The starting design was a 67-residue minibinder modelled against an actinomycete acetyltransferase.

Target sequence: MPPVASAATAADLTALAALAARTFPLACPPGTLPEDIDHFVATVLSEAAFGTYLEDPDRIVTVVRGDDGPVGYTMLVSAAPTDPDVVSSLTVTPSVEVSKLYVDSAEHGSGIAAALMDSAVQVTRDLGRRALWLGVNQQNLRALKFYRRNGFEQVGEKRFALGAVLHEDFVMQRVLD

Starting binder sequence: MAFFFSFSSREFRRYNYARAQELLDSERFRRLSPETREEARYHLQEFANNDNDYEGIDKFFRLVLEG

Backbone model:
Amino acid sequence: MPPVASAATAADLTALAALAARTFPLACPPGTLPEDIDHFVATVLSEAAFGTYLEDPDRIVTVVRGDDGPVGYTMLVSAAPTDPDVVSSLTVTPSVEVSKLYVDSAEHGSGIAAALMDSAVQVTRDLGRRALWLGVNQQNLRALKFYRRNGFEQVGEKRFALGAVLHEDFVMQRVLD
Amino acid sequence: MAFFFSFSSREFRRYNYARAQELLDSERFRRLSPETREEARYHLQEFANNDNDYEGIDKFFRLVLEG
């Protein structure tokens, strides 16, 4: 039975924040400062923050649940990007941003990431849009392989700061048939 | 290991700006020279006035955390 992705609800918030706290640090690229990781988790990935995300009409939070709650999640953003490096790179707009896609490390190889991606594609179609985009760290070879397998192509590059540390991403875009 | 991630530009900006505001109130900032404090504030203002997720803010943090 393939994993099932469905909308997150308020009942998920505690477990979802815990999942995000477990998964985000492991995805941070080399050089990311532990202090910034901790502060980001405590603010952007808090239970309270996820509560606001669930209420945001421009955000769609989806989970795959295991026996003890969420074991993977996505967050999609339907608001247009403002970063000029993203705006200049995208060739199909309006698009949907895959803002977050995380799977618990214990669940690797279980089809959860594929189920979340399939859900993201379906949400994008339901919004009447023909493309998804995301930023992924240039050193995250596993994520790059997954996204390429899922029809994403590199269309540009962008940078972001997390504290004093500057990170470099590829901007990737998937155009739907 | 965690499988993937992507960050929204808005979340980076909110995080970095909030951290910068915390640093402006810190002992570390107060111990900087007046010239360095003024330069740091200038870079923070540049960050507030642009649309990308890095320009200005990395220079702010370098001045305050490394100076």
């Amino acid at each position: 039975m393939p994993p099932v992705a469905s909308a997150a609800t308020a009942a998920d918030l505690t477990a979802l924040a815990a999942l995000a706290a477990r998964t985000f640090p492991l995805a941070c690229p080399p050089g990311t400062l532990p202090e910034d990781i901790d502060h980001f988790v405590a603010t952007v990935l808090s239970e309270a923050a996820f509560g606001t995300y669930l209420e945001d009409p421009d955000r769609i939070v989806t989970v795959v649940r295991g026996d003890d709650g969420p074991v993977g999640y996505t967050m999609l953003v339907s608001a247009a990007p403002t970063d000029p490096d993203v705006v200049s790179s995208l060739t199909v707009t309006p698009s949907v941003e895959v803002s977050k896609l995380y799977v618990d490390s214990a669940e690797h190889g279980s089809g959860i990431a594929a189920a979340l991606m399939d859900s993201a594609v379906q949400v994008t179609r339901d919004l009447g849009r023909r493309a998804l985009w995301l930023g992924v760290n240039q050193q995250n070879l596993r994520a790059l392989k997954f996204y390429r397998r899922n029809g994403f192509e590199q269309v540009g590059e962008k940078r972001f700061a997390l504290g004093a540390v500057l990170h470099e991403d590829f901007v990737m875009q998937r155009v739907l048939d | 290991m965690a499988f993937f991630f992507s960050f929204s530009s808005r979340e980076f900006r909110r995080y970095n700006y909030a951290r910068a505001q915390e640093l402006l109130d810190s002992e570390r900032f107060r111990r900087l020279s007046p010239e360095t404090r003024e330069e740091a504030r200038y870079h923070l203002q540049e960050f507030a006035n642009n649309d990308n997720d890095y320009e200005g803010i990395d220079k702010f943090f370098r001045l305050v955390l490394e100076g």

The binder's phenylalanine-rich N-terminal loop ran along the target's strands. Its first helix met target residues H39, F40 and V44, and its C-terminal region lay against target residues R159 to L166. All structures and outcomes were computed, and none was measured experimentally.

The first variant was F7Y+N16K. Binder F7 had packed against target F24, F40 and F160, while N16 had hydrogen-bonded to the backbone of target A161 and G163. Per the model, binding fell sharply relative to the starting design, which remained the current lead. No reliable pose emerged, leaving the cause unresolved.

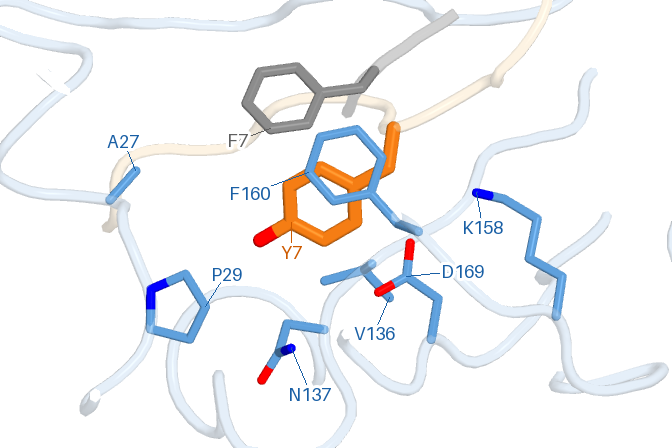
F7Y near target A27, P29 and F160, with the old side chain gray, the new one orange and target residues blue. The close-ups each come from a single predicted structure, whose polar contacts are dashed; the text follows the consensus of the predictions, so the two can differ.

In F5A+S6A+D58A, F5 had rested on target A27 and Y102, S6 had hydrogen-bonded to the backbone of target V98 and G135, and D58 had grazed target L166. The combination was predicted to be favorable and became the current lead. A5 made only light contact, A6 packed on target K100, and A58 on target A164 and L166. Smaller side chains may have let the loop settle and suited the nonpolar patch at position 58, although no substitution was tested alone.

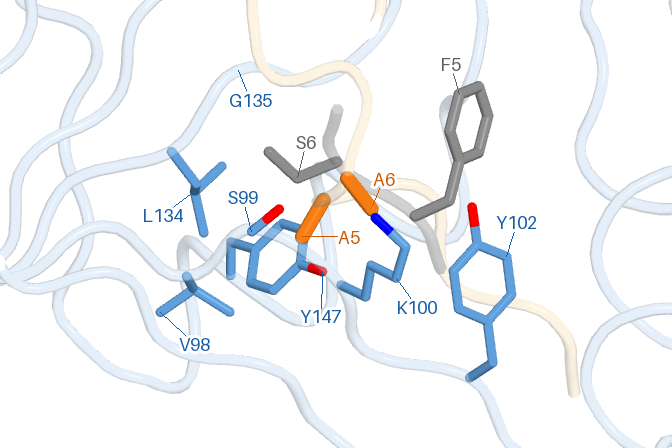
F5A and S6A near target K100, Y102 and G135.

F61K replaced a ring that had lain on target G163 and A164. According to the structural model, it decreased binding and was dropped. The variant had no dependable pose, but a charged chain was plausibly a poor cover for this flat, small-residue surface.

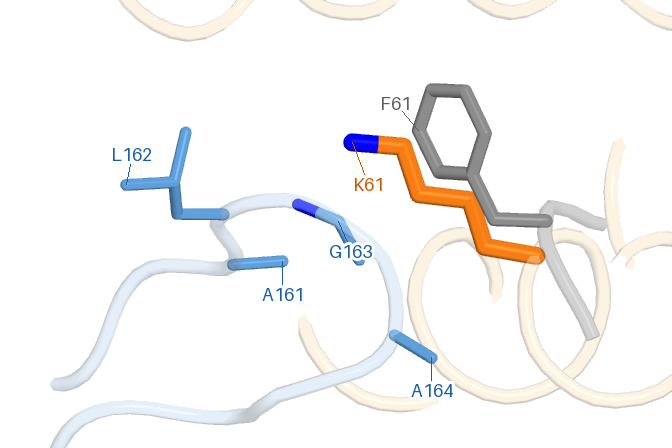
F61K near target G163 and A164.

F3G removed a side chain that had touched target A113. With this substitution, the binder was expected to grip about as tightly as the current lead, which was retained. G3 made no stable contact, suggesting that the ring had contributed little.

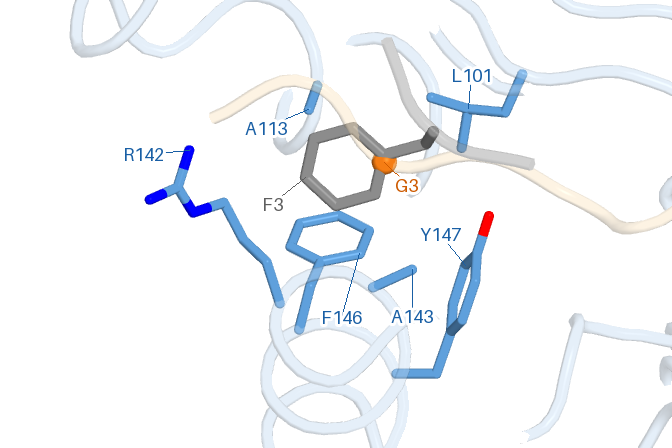
F3G near target A113, R142 and F146.

E11D shortened an acid that had formed salt bridges with target R59 and K100. Modelled binding moved upward, and the substitution was carried forward. D11 kept both bridges and packed on target V44, while binder R19 gained a hydrogen bond to target H39. The shorter chain may have offered the same charge pairing with a snugger fit.

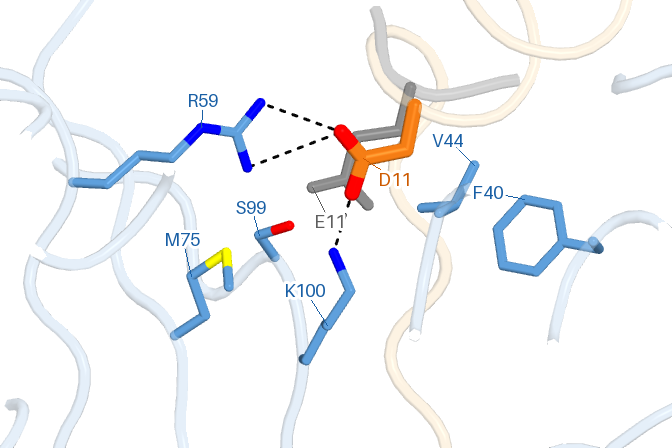
E11D near target V44, R59 and K100.

In A5L+A6D+N16H, A5 had paired backbone to backbone with target L101, A6 had packed on target V98 and K100, and N16 had bonded to the backbone of target A161 and G163. The set was computed to be strongly unfavorable and was discarded. H16 preserved those bonds, but L5 lost its backbone pairing and lay against target F24, A27 and P29, while D6 sat near target E97. Loop displacement and repulsion between the acids were plausible causes.

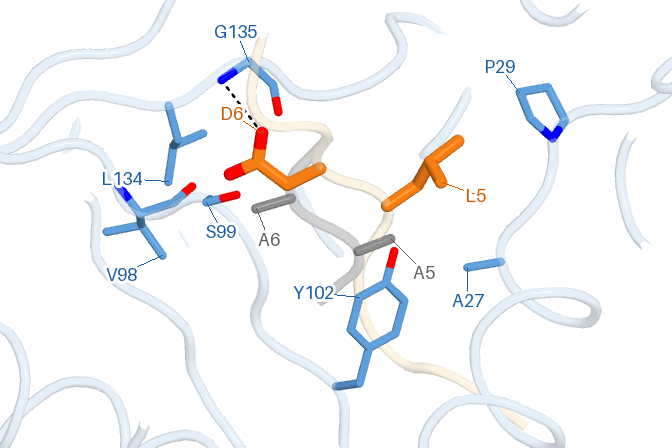
A5L and A6D near target A27, P29 and V98.

F4S+Y54D replaced two aromatic residues. F4 had packed on target L101, A113 and F146, with a backbone hydrogen bond to target Y147. Y54 had packed on target R159 and F160 and hydrogen-bonded to target D83 and the R159 backbone. In the structural model, the pair decreased binding and was not kept. S4 touched only target Y102, and D54 shifted to target F160 and A161. Lost hydrophobic burial probably mattered, though the two effects were not separated.

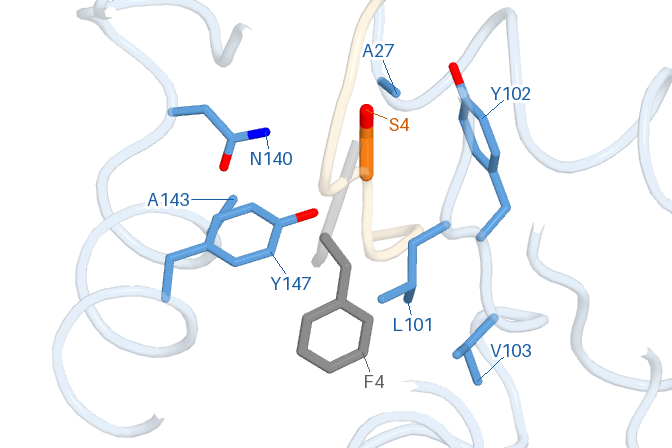
F4S near target L101, Y102 and Y147.

F4Y+F7Y added a hydroxyl both to F4, in that same pocket, and to F7, which had lain among target F24, A27, P29, N137 and F160. The binder was predicted to hold about as tightly as the current lead, which stayed unchanged. Y4 kept the pocket packing, and Y7 hydrogen-bonded to the backbone of target A27. Both sites apparently tolerated tyrosine, making N16K the likelier cause of the first variant's drop, although the backgrounds differed.

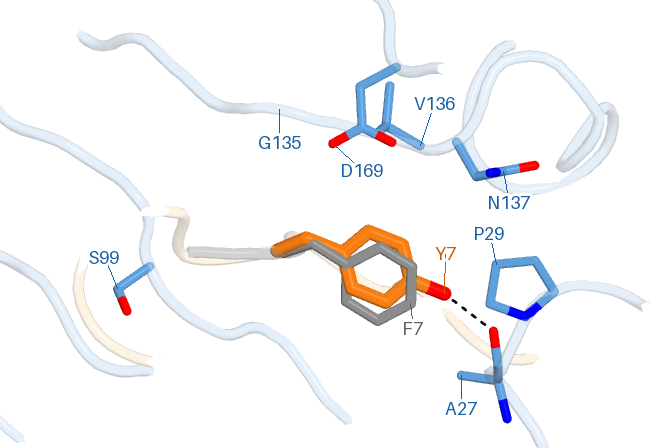
F7Y near target A27, V136 and N137.

In A5Y+R19T, A5 had paired with the backbone of target L101, and R19 had packed against and hydrogen-bonded to target H39. Per the model, binding declined, and the pair was set aside. Y5 lay on target A27 and Y102 without the backbone pairing, and T19 touched H39 without bonding to it. Either loss could have contributed, and bulk at position 5 again appeared to disturb the loop.

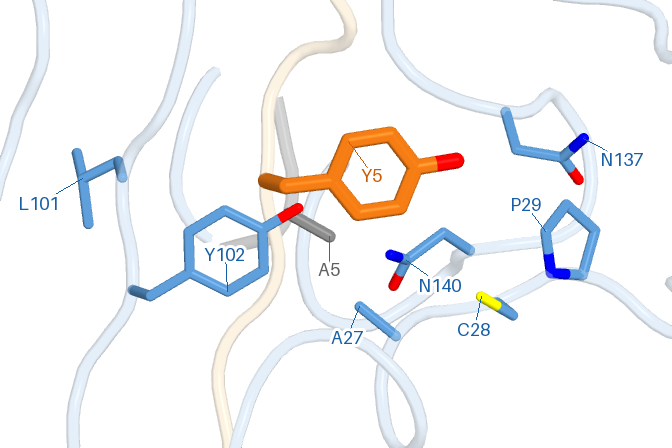
A5Y near target A27, L101 and Y102.

S9N altered a serine that had hydrogen-bonded to target K158. It was predicted to be favorable and joined the current lead. N9 kept that bond and added bonds to target D83 and the R159 backbone. The amide, longer and able both to donate and to accept hydrogen bonds, probably suited this mixed-charge site.

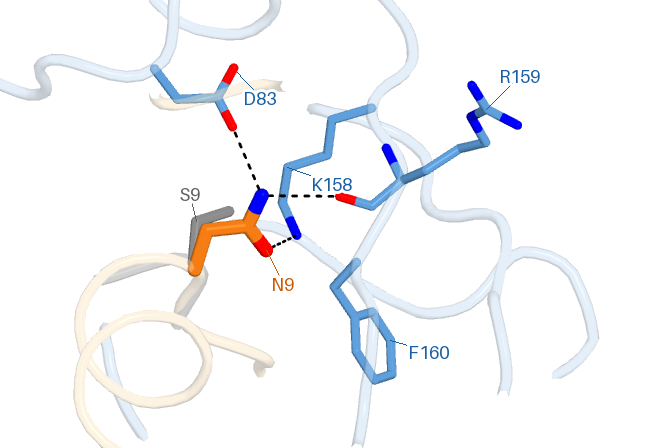
S9N near target D83, K158 and R159.

In F3M+N9R+N52E, F3 had rested on target H108, N9 had made the bonds just described, and N52 had contacted target P84 and hydrogen-bonded to target D85. According to the structural model, the set greatly decreased binding and was discarded. No trustworthy pose was obtained. Arginine beside target K158 or glutamate beside target D85 could have been repelled, but this remained conjecture.

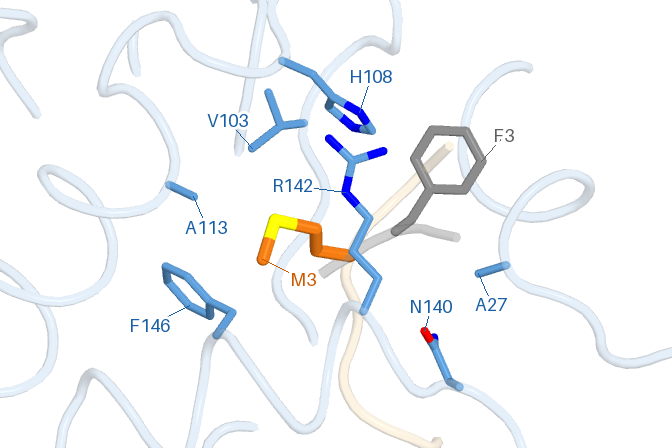
F3M near target H108, R142 and F146.

F3E put an acid in place of the ring on target H108. The expected grip was about as tight as that of the current lead, so the substitution was not adopted. E3 hydrogen-bonded to target H108, packed on target R142 and paired with the backbone of target A143. The loss of a hydrogen bond between binder S8 and target S99 may have offset these gains.

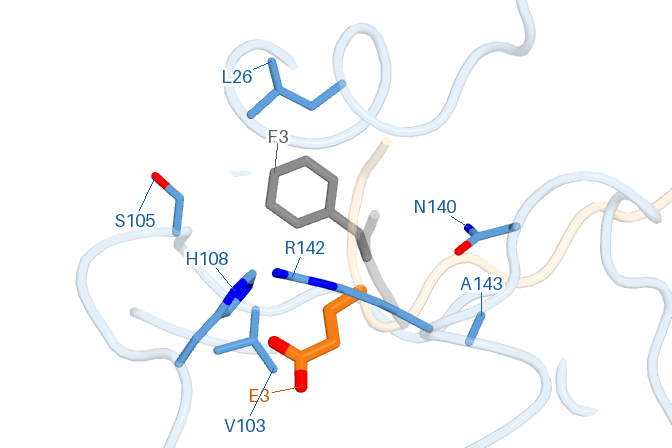
F3E near target H108, R142 and A143.

In F7Y+R19I+E55D, F7 had packed on target A27, P29, N137 and F160, R19 had touched target H39, and E55 had formed a salt bridge with target R159 and packed on target L166. Modelled binding moved steeply downward, and the current lead stood. Y7 sat much as in its previous variant, I19 lost steady contact, and D55 kept the bridge but left L166. Because F7Y had been tolerated alongside F4Y, the other substitutions were likelier causes.

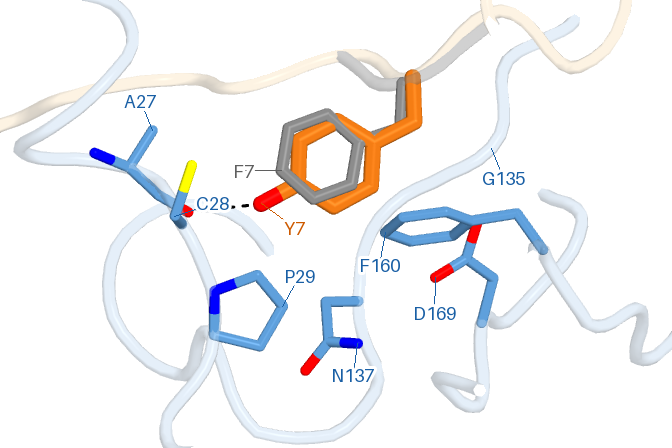
F7Y near target A27, N137 and F160.

In N9D+E55D, N9 had bonded to target D83, K158 and R159, and E55 had contacted target R159 and L166. The pair was computed to be unfavorable and was dropped. D9 lost its hydrogen bonds and faced the like charge of target D83, while D55 again kept only its salt bridge. Repulsion at position 9 was a likely contributor, though not isolated.

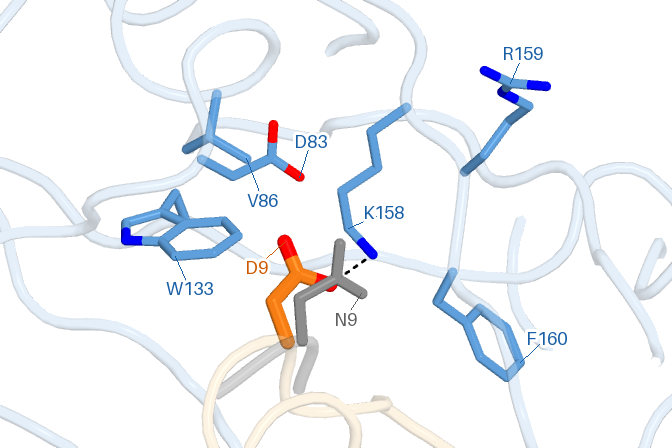
N9D near target D83, K158 and R159.

In F3D+N50D, F3 had rested on target H108, while N50 had made no lasting target contact. In the structural model, the pair increased binding and became the current lead. D3 reproduced the contacts of E3 and added a salt bridge to target R142, whereas D50 stayed clear of the target. The bridge offered a plausible explanation, but a contribution from N50D could not be excluded.

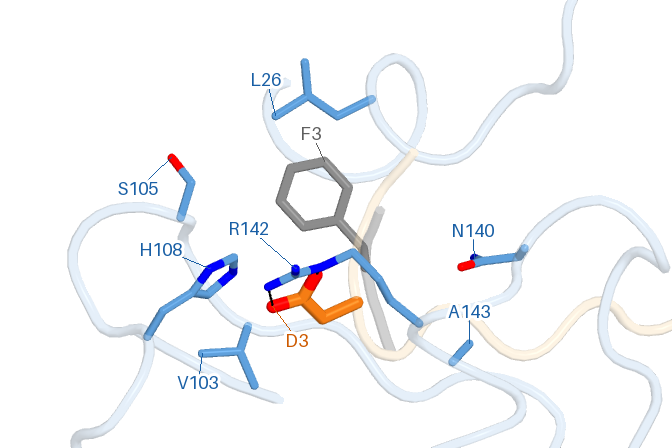
F3D near target H108, R142 and A143.

In R10Q+D11L+R19Y, R10 had formed a salt bridge with target E97 and bonded to the backbone of target A79 and A80. D11 had paired with target K100, and R19 had touched target H39. With these substitutions, the binder was predicted to grip far more loosely than the current lead, which was retained. Q10 only brushed the target, L11 packed on target V44, Y53 and K100, and Y19 stayed on target H39. Nonpolar packing probably could not replace the lost salt bridges.

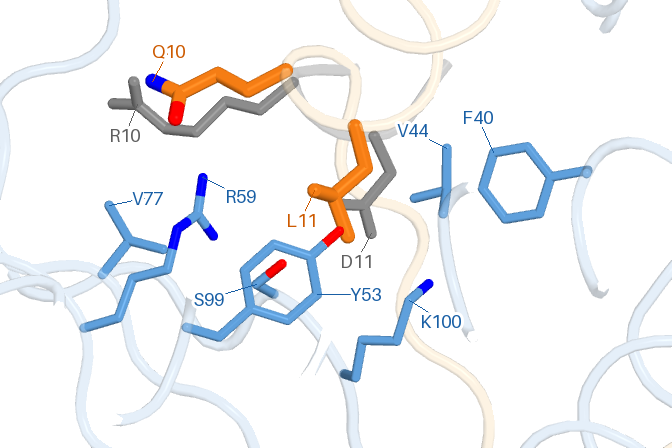
D11L and R10Q near target V44, V77 and K100.

The best design overall carried F3D, F5A, S6A, S9N, E11D, N50D and D58A. It was predicted to bind far better than the starting design, with a confidently modelled interface.

Final binder sequence: MADFAAFSNRDFRRYNYARAQELLDSERFRRLSPETREEARYHLQEFANDDNDYEGIAKFFRLVLEG

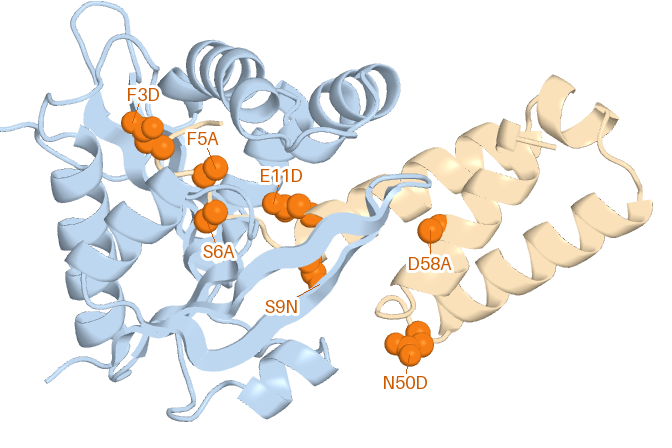
The whole final complex, with the target pale blue, the binder pale orange and side chains differing from the start as orange spheres.

Overall, the predictions favored aromatic anchors at binder position 4, against target L101 and F146, at positions 7 and 54, against target F160, and at position 61, over target G163 and A164. Binder F12 and Y15 also packed around target F40 but were never varied. Small residues were preferred at positions 5 and 6, where the backbone met the target's strands, and alanine suited position 58.

At polar sites, the predictions favored aspartate at binder position 3 beside target R142, neutral asparagine at 9 between target D83 and K158, arginine at 10 beside target E97, and aspartate at 11 beside target K100. They disfavored lysine at 61 and, on evidence from combined substitutions only, bulk at 5, acids at 6 and 9, loss of the charges at 10 and 11, and replacement of binder N16, R19 or E55.